Engineer: The target is a DUF1934 domain-containing protein from Streptococcus.

Target sequence: MKIIIDNKIMMDQDIDMVHEEAHGEYKEKGDFSYLIYTNSEKERVILKFNASELTVTRFSKPQSIMKFEKDTFAPAQIPSPVGLQRLVTKTTQFALNQGDQELILHYQLLSHPEAEEALADYQMRLRWEA

Starting antibody Fv: VH: QVQLQESGPGLVKPSETLSLTCTVSGFSIKPAFSHWVRQAPGKGLEWLGVIDPSGEHSYNTPFTSRLTISVDTSKNQFSLKLSSVTAADTAVYYCAREFINFLRHWGQGTLVTVSS VL: EIVLTQSPDFQSVTPKEKVTITCRASQSVYTKVHWYQQKPDQSPKLLIKHASTRASGIPSRFSGSGSGTDFTLTINSLEAEDAATYYCQQYSYTHYTFGQGTKLEIK

Predicted structure:
Amino acid sequence: MKIIIDNKIMMDQDIDMVHEEAHGEYKEKGDFSYLIYTNSEKERVILKFNASELTVTRFSKPQSIMKFEKDTFAPAQIPSPVGLQRLVTKTTQFALNQGDQELILHYQLLSHPEAEEALADYQMRLRWEA
Amino acid sequence: QVQLQESGPGLVKPSETLSLTCTVSGFSIKPAFSHWVRQAPGKGLEWLGVIDPSGEHSYNTPFTSRLTISVDTSKNQFSLKLSSVTAADTAVYYCAREFINFLRHWGQGTLVTVSS
Amino acid sequence: EIVLTQSPDFQSVTPKEKVTITCRASQSVYTKVHWYQQKPDQSPKLLIKHASTRASGIPSRFSGSGSGTDFTLTINSLEAEDAATYYCQQYSYTHYTFGQGTKLEIK
Repeated sequence: MKIIIDNKIMMDQDIDMVHEEAHGEYKEKGDFSYLIYTNSEKERVILKFNASELTVTRFSKPQSIMKFEKDTFAPAQIPSPVGLQRLVTKTTQFALNQGDQELILHYQLLSHPEAEEALADYQMRLRWEA
Repeated sequence: QVQLQESGPGLVKPSETLSLTCTVSGFSIKPAFSHWVRQAPGKGLEWLGVIDPSGEHSYNTPFTSRLTISVDTSKNQFSLKLSSVTAADTAVYYCAREFINFLRHWGQGTLVTVSS
Repeated sequence: EIVLTQSPDFQSVTPKEKVTITCRASQSVYTKVHWYQQKPDQSPKLLIKHASTRASGIPSRFSGSGSGTDFTLTINSLEAEDAATYYCQQYSYTHYTFGQGTKLEIK
């Protein structure tokens, strides 16, 4: 299973385009689909998703967990220079096309739900193909 | 536009505490990591440490016993205290604002001289 | 602790020439390296992020490459205003580290 992640990262006045390809597994269990792969830093990554939510678990040290929920806020925990940082995602677009094997995710990363400024804006496209 | 400005005494006596404040304008420090970096005359850049808006910090190993970084989000400021200074602490001190793993915005730098 | 060692420490260069600066990490930092330019009496300026991505507003003559322990900054056609000191910086761990710097002067 080939996994393709394209991510447009917008912070301040910078735009960063990130492309990642990996080889991994696709599984379904209950109401969820799972993509499981090893990233370029040799860390296991698990993407657990359905039509309304995505959880990204990255087995870094410390472990990173990012949650996304369609049209709302969700918790995120990511590595930072000061240890594990607790943040919030605000999802502005969440579109799963299971037939095309594609997930479109647009979100902001915030320090807390009431933050006046986003840390960054993200436009991510996840694809998987045999 | 984002501006960072260092302020504080330019001269500090040996064994005393060097104290600097970075004032940020144009953007809030609440969503960012706040760093201090220094540069001794004719030398390279030396990272001192970082603080987040909640007060969590990480200091470069040689400075862990002498360095305190603090943040005041209500004033949009963060500060540096370096205790027990010697002539080796003479440097230009920069404050810097991190945007996701890189130091995007830097202050102009302020020279602090440690001398009797 | 991760040590970054740059080479050369100093280079005198002619305009229009290709310049290559290297940065070697004491252990793998993957692609987690940035490059900064510092002109005399100025603060550092970000040039290259994540080993190979030019920062906004940086001329196309600057490029970066590398992964793991070996990284390169390249200036394909040196301009007079490129006379400066260049630093690599790693961010793979909680402590950031700078290389010792590479000074470029114009002949």

Every structure and binding outcome here comes from computation rather than experiment.

Numbering each chain sequentially, with target residues unprefixed, what does H:K30D/H:R104K do?

Analyst: Predicted affinity decreases. The pair reverses a charge in CDR-H1 and swaps one cation for another in CDR-H3. Neither design is placed reliably on the target, so contacts offer no explanation.

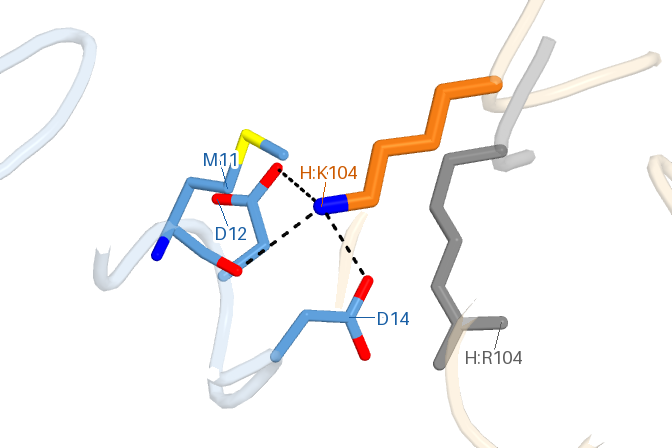
H:R104K is shown with target M11, D12 and D14, with the old side chain gray, the new one orange and target residues blue. Throughout, dashed lines are the polar contacts of just the one model drawn; a bond that most other predictions lack is treated as absent in the text.

Engineer: What about H:F27M/H:R104Q?

Analyst: The calculation disfavors it relative to the start. CDR-H1 loses an aromatic ring and CDR-H3 a positive charge, and the binding mode stays uncertain.

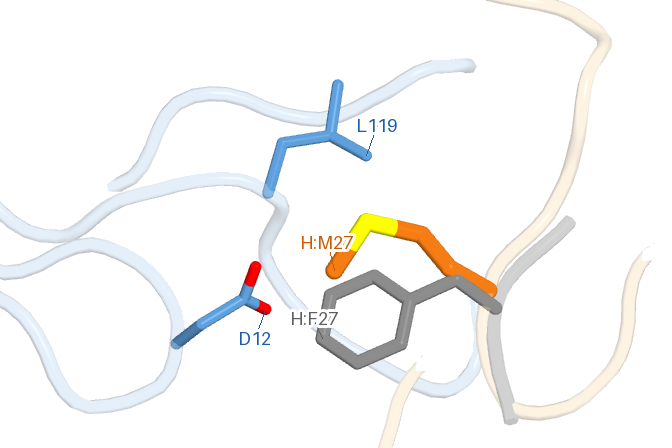
H:F27M is shown with target D12 and L119, the old binder overlaid on the new pose.

Engineer: And H:E56W/H:F99T?

Analyst: It is predicted to be deleterious. A bulky indole replaces a CDR-H2 acid, and a small polar residue replaces a CDR-H3 ring, with no dependable structure to show which matters.

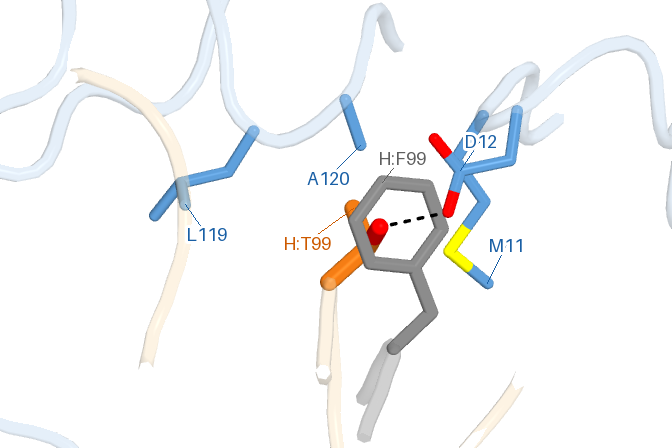
H:F99T is shown with target M11, D12, L119 and A120.

Engineer: How does H:F99E/L:T94I fare?

Analyst: Predicted affinity is lower. CDR-H3 gains an acid and CDR-L3 becomes more hydrophobic, but their contacts remain unresolved.

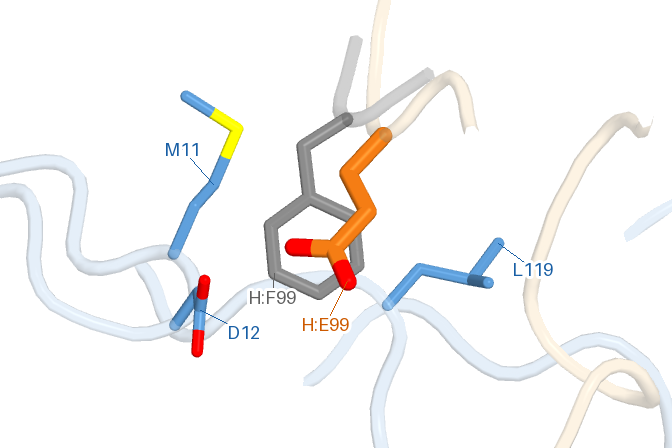
H:F99E is shown with target M11, D12 and L119.

Engineer: What about H:R104Y alone?

Analyst: It is predicted to destabilize the complex. Arginine apparently suits this position better than a neutral aromatic, though the geometry is too uncertain to say why. The start remains the running best.

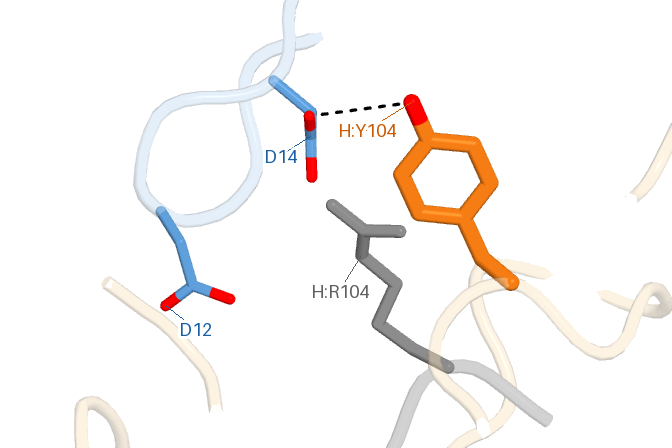
H:R104Y is shown with target D12 and D14.

Engineer: And H:A32G/H:E56D?

Analyst: Predicted affinity increases, making this the running best. A credible pose emerges, with H:G32 in CDR-H1 grazing target L119 and H:D56 in CDR-H2 resting against V82. Both substitutions shrink the residue, which may let the loops settle closer, but neither is tested alone.

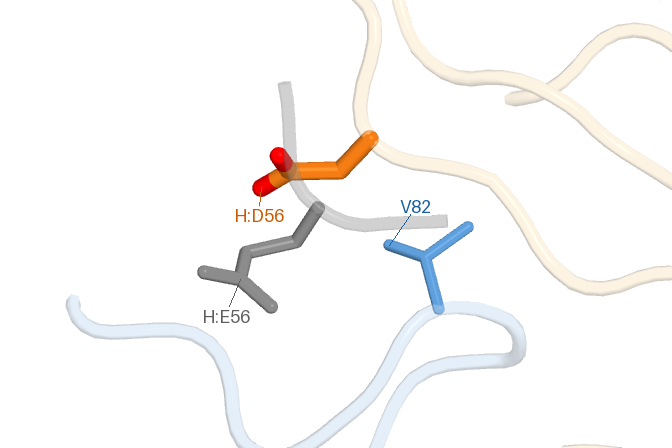
H:E56D is shown with target V82.

Engineer: On that background, what does H:R104F/L:T31S do?

Analyst: It is strongly disfavored by the calculation. In the running best, H:R104 lightly contacts target D14, while L:T31 in CDR-L1 lies against E41 and hydrogen-bonds to its backbone. The variant has no reliable placement. Losing a cation near an acid, or threonine's methyl group, could be responsible.

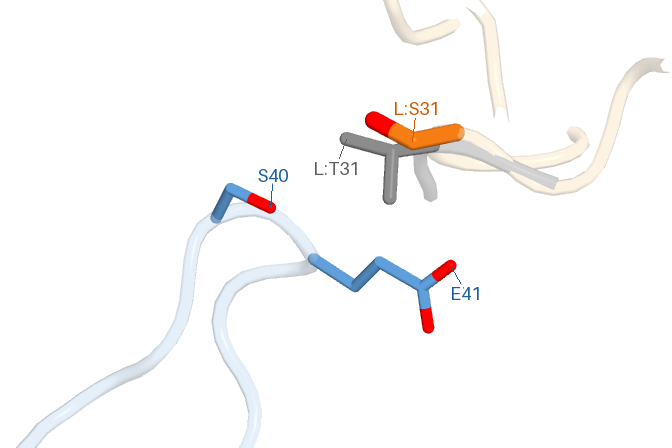
L:T31S is shown with target S40 and E41.

Engineer: How about H:V50T/L:K49H?

Analyst: Predicted affinity decreases sharply. H:V50 in CDR-H2 sits against target P81, and framework L:K49 forms a salt bridge with D16, but the substitutions leave the pose uncertain. Threonine brings a hydroxyl to a nonpolar contact, and histidine is shorter than lysine and mostly neutral. Either might be costly.

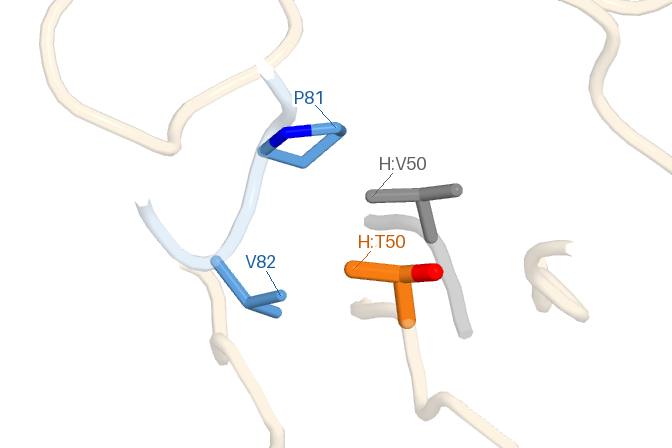
H:V50T is shown with target P81 and V82.

Engineer: What happens with H:E98Q?

Analyst: It is predicted to stabilize the complex and is carried forward. This CDR-H3 residue meets target P81 both before and after, and a neutral amide is probably easier to bury against proline than a carboxylate. The gain comes despite lost packing of L:T31 against E41 and L:Y96 against P81.

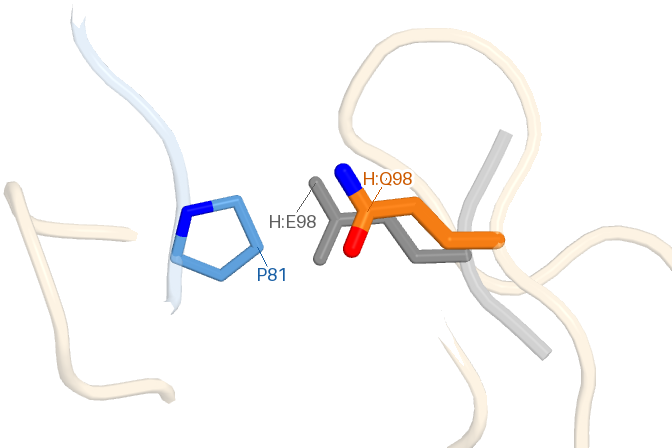
H:E98Q is shown with target P81.

Engineer: And H:G32Q/L:K49G?

Analyst: Predicted affinity is much lower, and no trustworthy pose remains. H:G32 just brushes target M11 and L119 in the running best, so glutamine might crowd them or distort the loop. Glycine also cannot supply the L:K49 salt bridge to D16. The two effects cannot be separated.

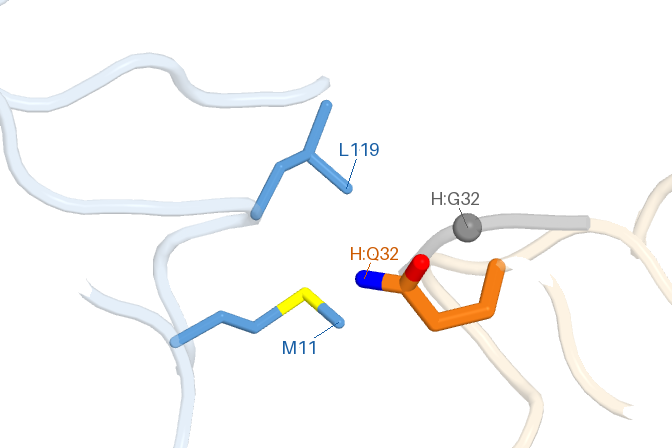
H:G32Q is shown with target M11 and L119.

Engineer: What does H:F33H/L:Y96W do?

Analyst: The calculation favors it, and it becomes the running best. In CDR-H1, H:F33 lies against target S80, P81, V82 and Q85. Histidine keeps the P81 and V82 packing and hydrogen-bonds to Q85. In CDR-L3, the larger L:W96 packs against P81, which tyrosine only skims.

Nearby, H:H35 gains packing with P81, and H:D52 trades V82 packing for a hydrogen bond to Q85. L:Y30 picks up K61, while L:K32 loses its packing against E41. Covering the proline and pairing the glutamine may both help, so neither substitution gets sole credit.

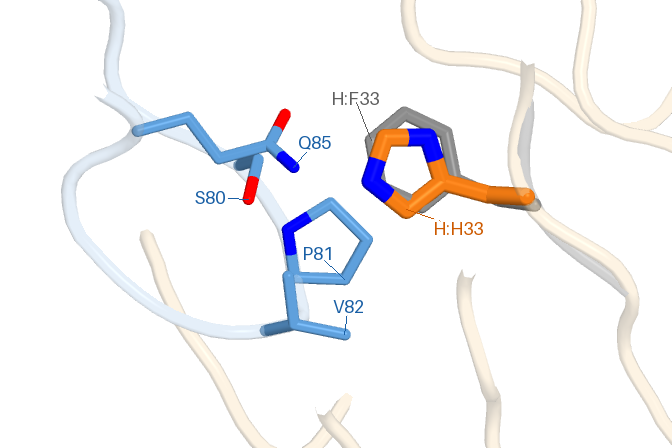
H:F33H is shown with target S80, P81, V82 and Q85.

Engineer: How does H:H35E compare?

Analyst: It is predicted to be highly deleterious. The CDR-H1 histidine rests against target P81, whereas the glutamate variant cannot be placed with confidence. A charge beside that nonpolar ring is plausibly expensive.

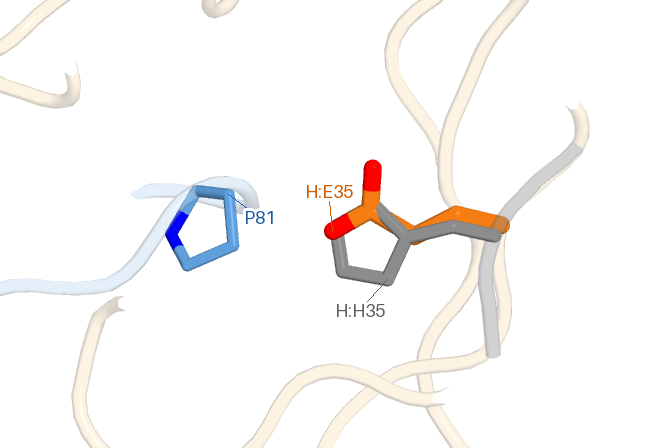
H:H35E is shown with target P81, the variant overlaid on the earlier design's pose.

Engineer: And H:H35I?

Analyst: Predicted affinity is again far lower, and the pose with its P81 contact becomes uncertain. Isoleucine is nonpolar, so charge alone cannot explain both results. The position seems to need histidine's flat shape or its particular hydrogen-bonding ability, and H:H35 stays.

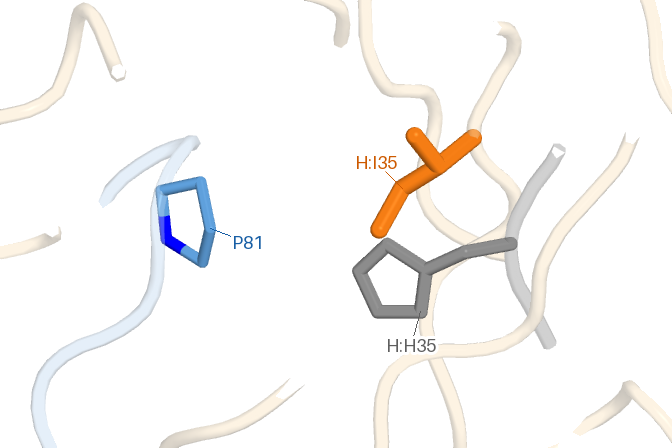
H:H35I is shown with target P81.

Engineer: What about H:F102Y?

Analyst: It is predicted to be beneficial and joins the running best. The CDR-H3 phenylalanine has no consistent target contact, but tyrosine hydrogen-bonds to D16, presumably through its added hydroxyl. H:F99 also gains packing against I15. These gains apparently outweigh lost packing of L:Y30 against K61 and L:T31 against E41, a contact that comes and goes between models.

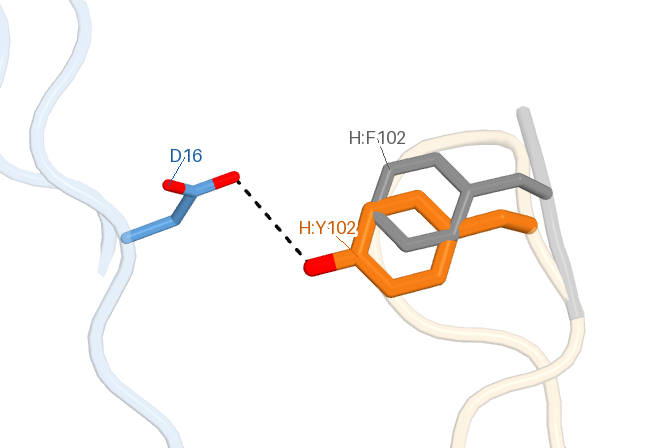
H:F102Y is shown with target D16.

Engineer: And H:P31S/L:T94V?

Analyst: It is predicted to destabilize the complex substantially. H:P31 in CDR-H1 fits against target E117, A118 and L119, whereas serine keeps only L119. L:T94 packs against P81, which valine scarcely reaches. Also lost are the H:K30 salt bridge to E116 and the hydrogen bonds from H:S28 to E117 and H:H33 to Q85. Proline may hold CDR-H1 in shape, although the light-chain substitution could contribute too.

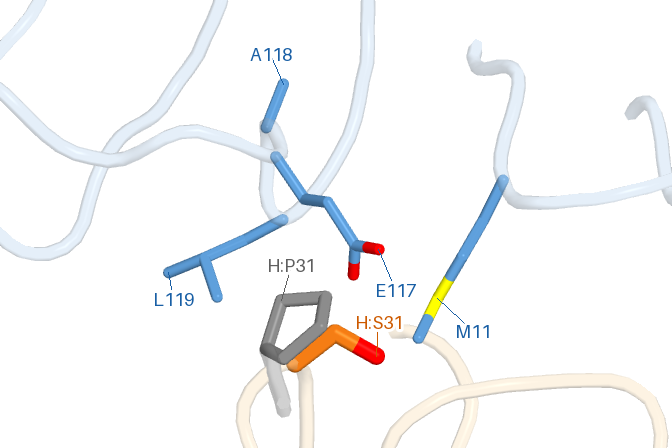
H:P31S is shown with target M11, E117, A118 and L119.

Engineer: Which design is best overall?

Analyst: The one carrying H:A32G/H:F33H/H:E56D/H:E98Q/H:F102Y/L:Y96W. Its predicted affinity is far higher than the start's, and its interface is modelled with moderate confidence.

Final sequence: VH: QVQLQESGPGLVKPSETLSLTCTVSGFSIKPGHSHWVRQAPGKGLEWLGVIDPSGDHSYNTPFTSRLTISVDTSKNQFSLKLSSVTAADTAVYYCARQFINYLRHWGQGTLVTVSS VL: EIVLTQSPDFQSVTPKEKVTITCRASQSVYTKVHWYQQKPDQSPKLLIKHASTRASGIPSRFSGSGSGTDFTLTINSLEAEDAATYYCQQYSYTHWTFGQGTKLEIK

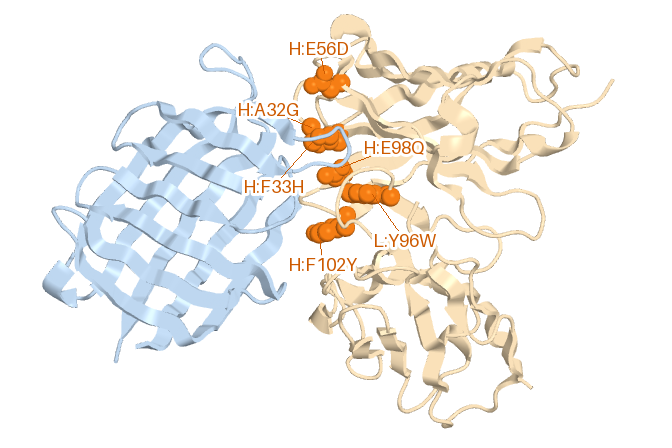
The final complex is shown with the target pale blue, the binder pale orange and side chains that differ from the start as orange spheres.

Engineer: What does this target want from a binder?

Analyst: The predictions favor a snug, largely uncharged pocket around target P81 and V82. It combines rings at H:H33, H:H35 and L:W96 with H:V50, H:Q98 and L:T94, while the short H:D56 touches V82. Beside it, H:H33 and H:D52 hydrogen-bond to Q85, and L:Y93 covers P62, P79 and G83.

Along the target strand from I9 to D16, they favor hydrophobic packing from H:F99 and H:I100, with cations and hydrogen-bond donors facing the acids. H:R104 and H:H105 meet D14, and L:K49 and H:Y102 meet D16. The same pairing recurs elsewhere: L:K32 with E43, L:Y91 with E41, H:K30 with E116 and H:S28 with E117. Near L119, a rigid H:P31 followed by a small H:G32 appears suitable.

The calculations argue against acids beside P81, replacing H:H35, removing the charge of H:R104 or L:K49, and loosening or crowding CDR-H1. The evidence is most direct at heavy-chain positions 35, 98, 102 and 104, where single substitutions isolate the effect. The rest is inferred from paired substitutions and modelled contacts.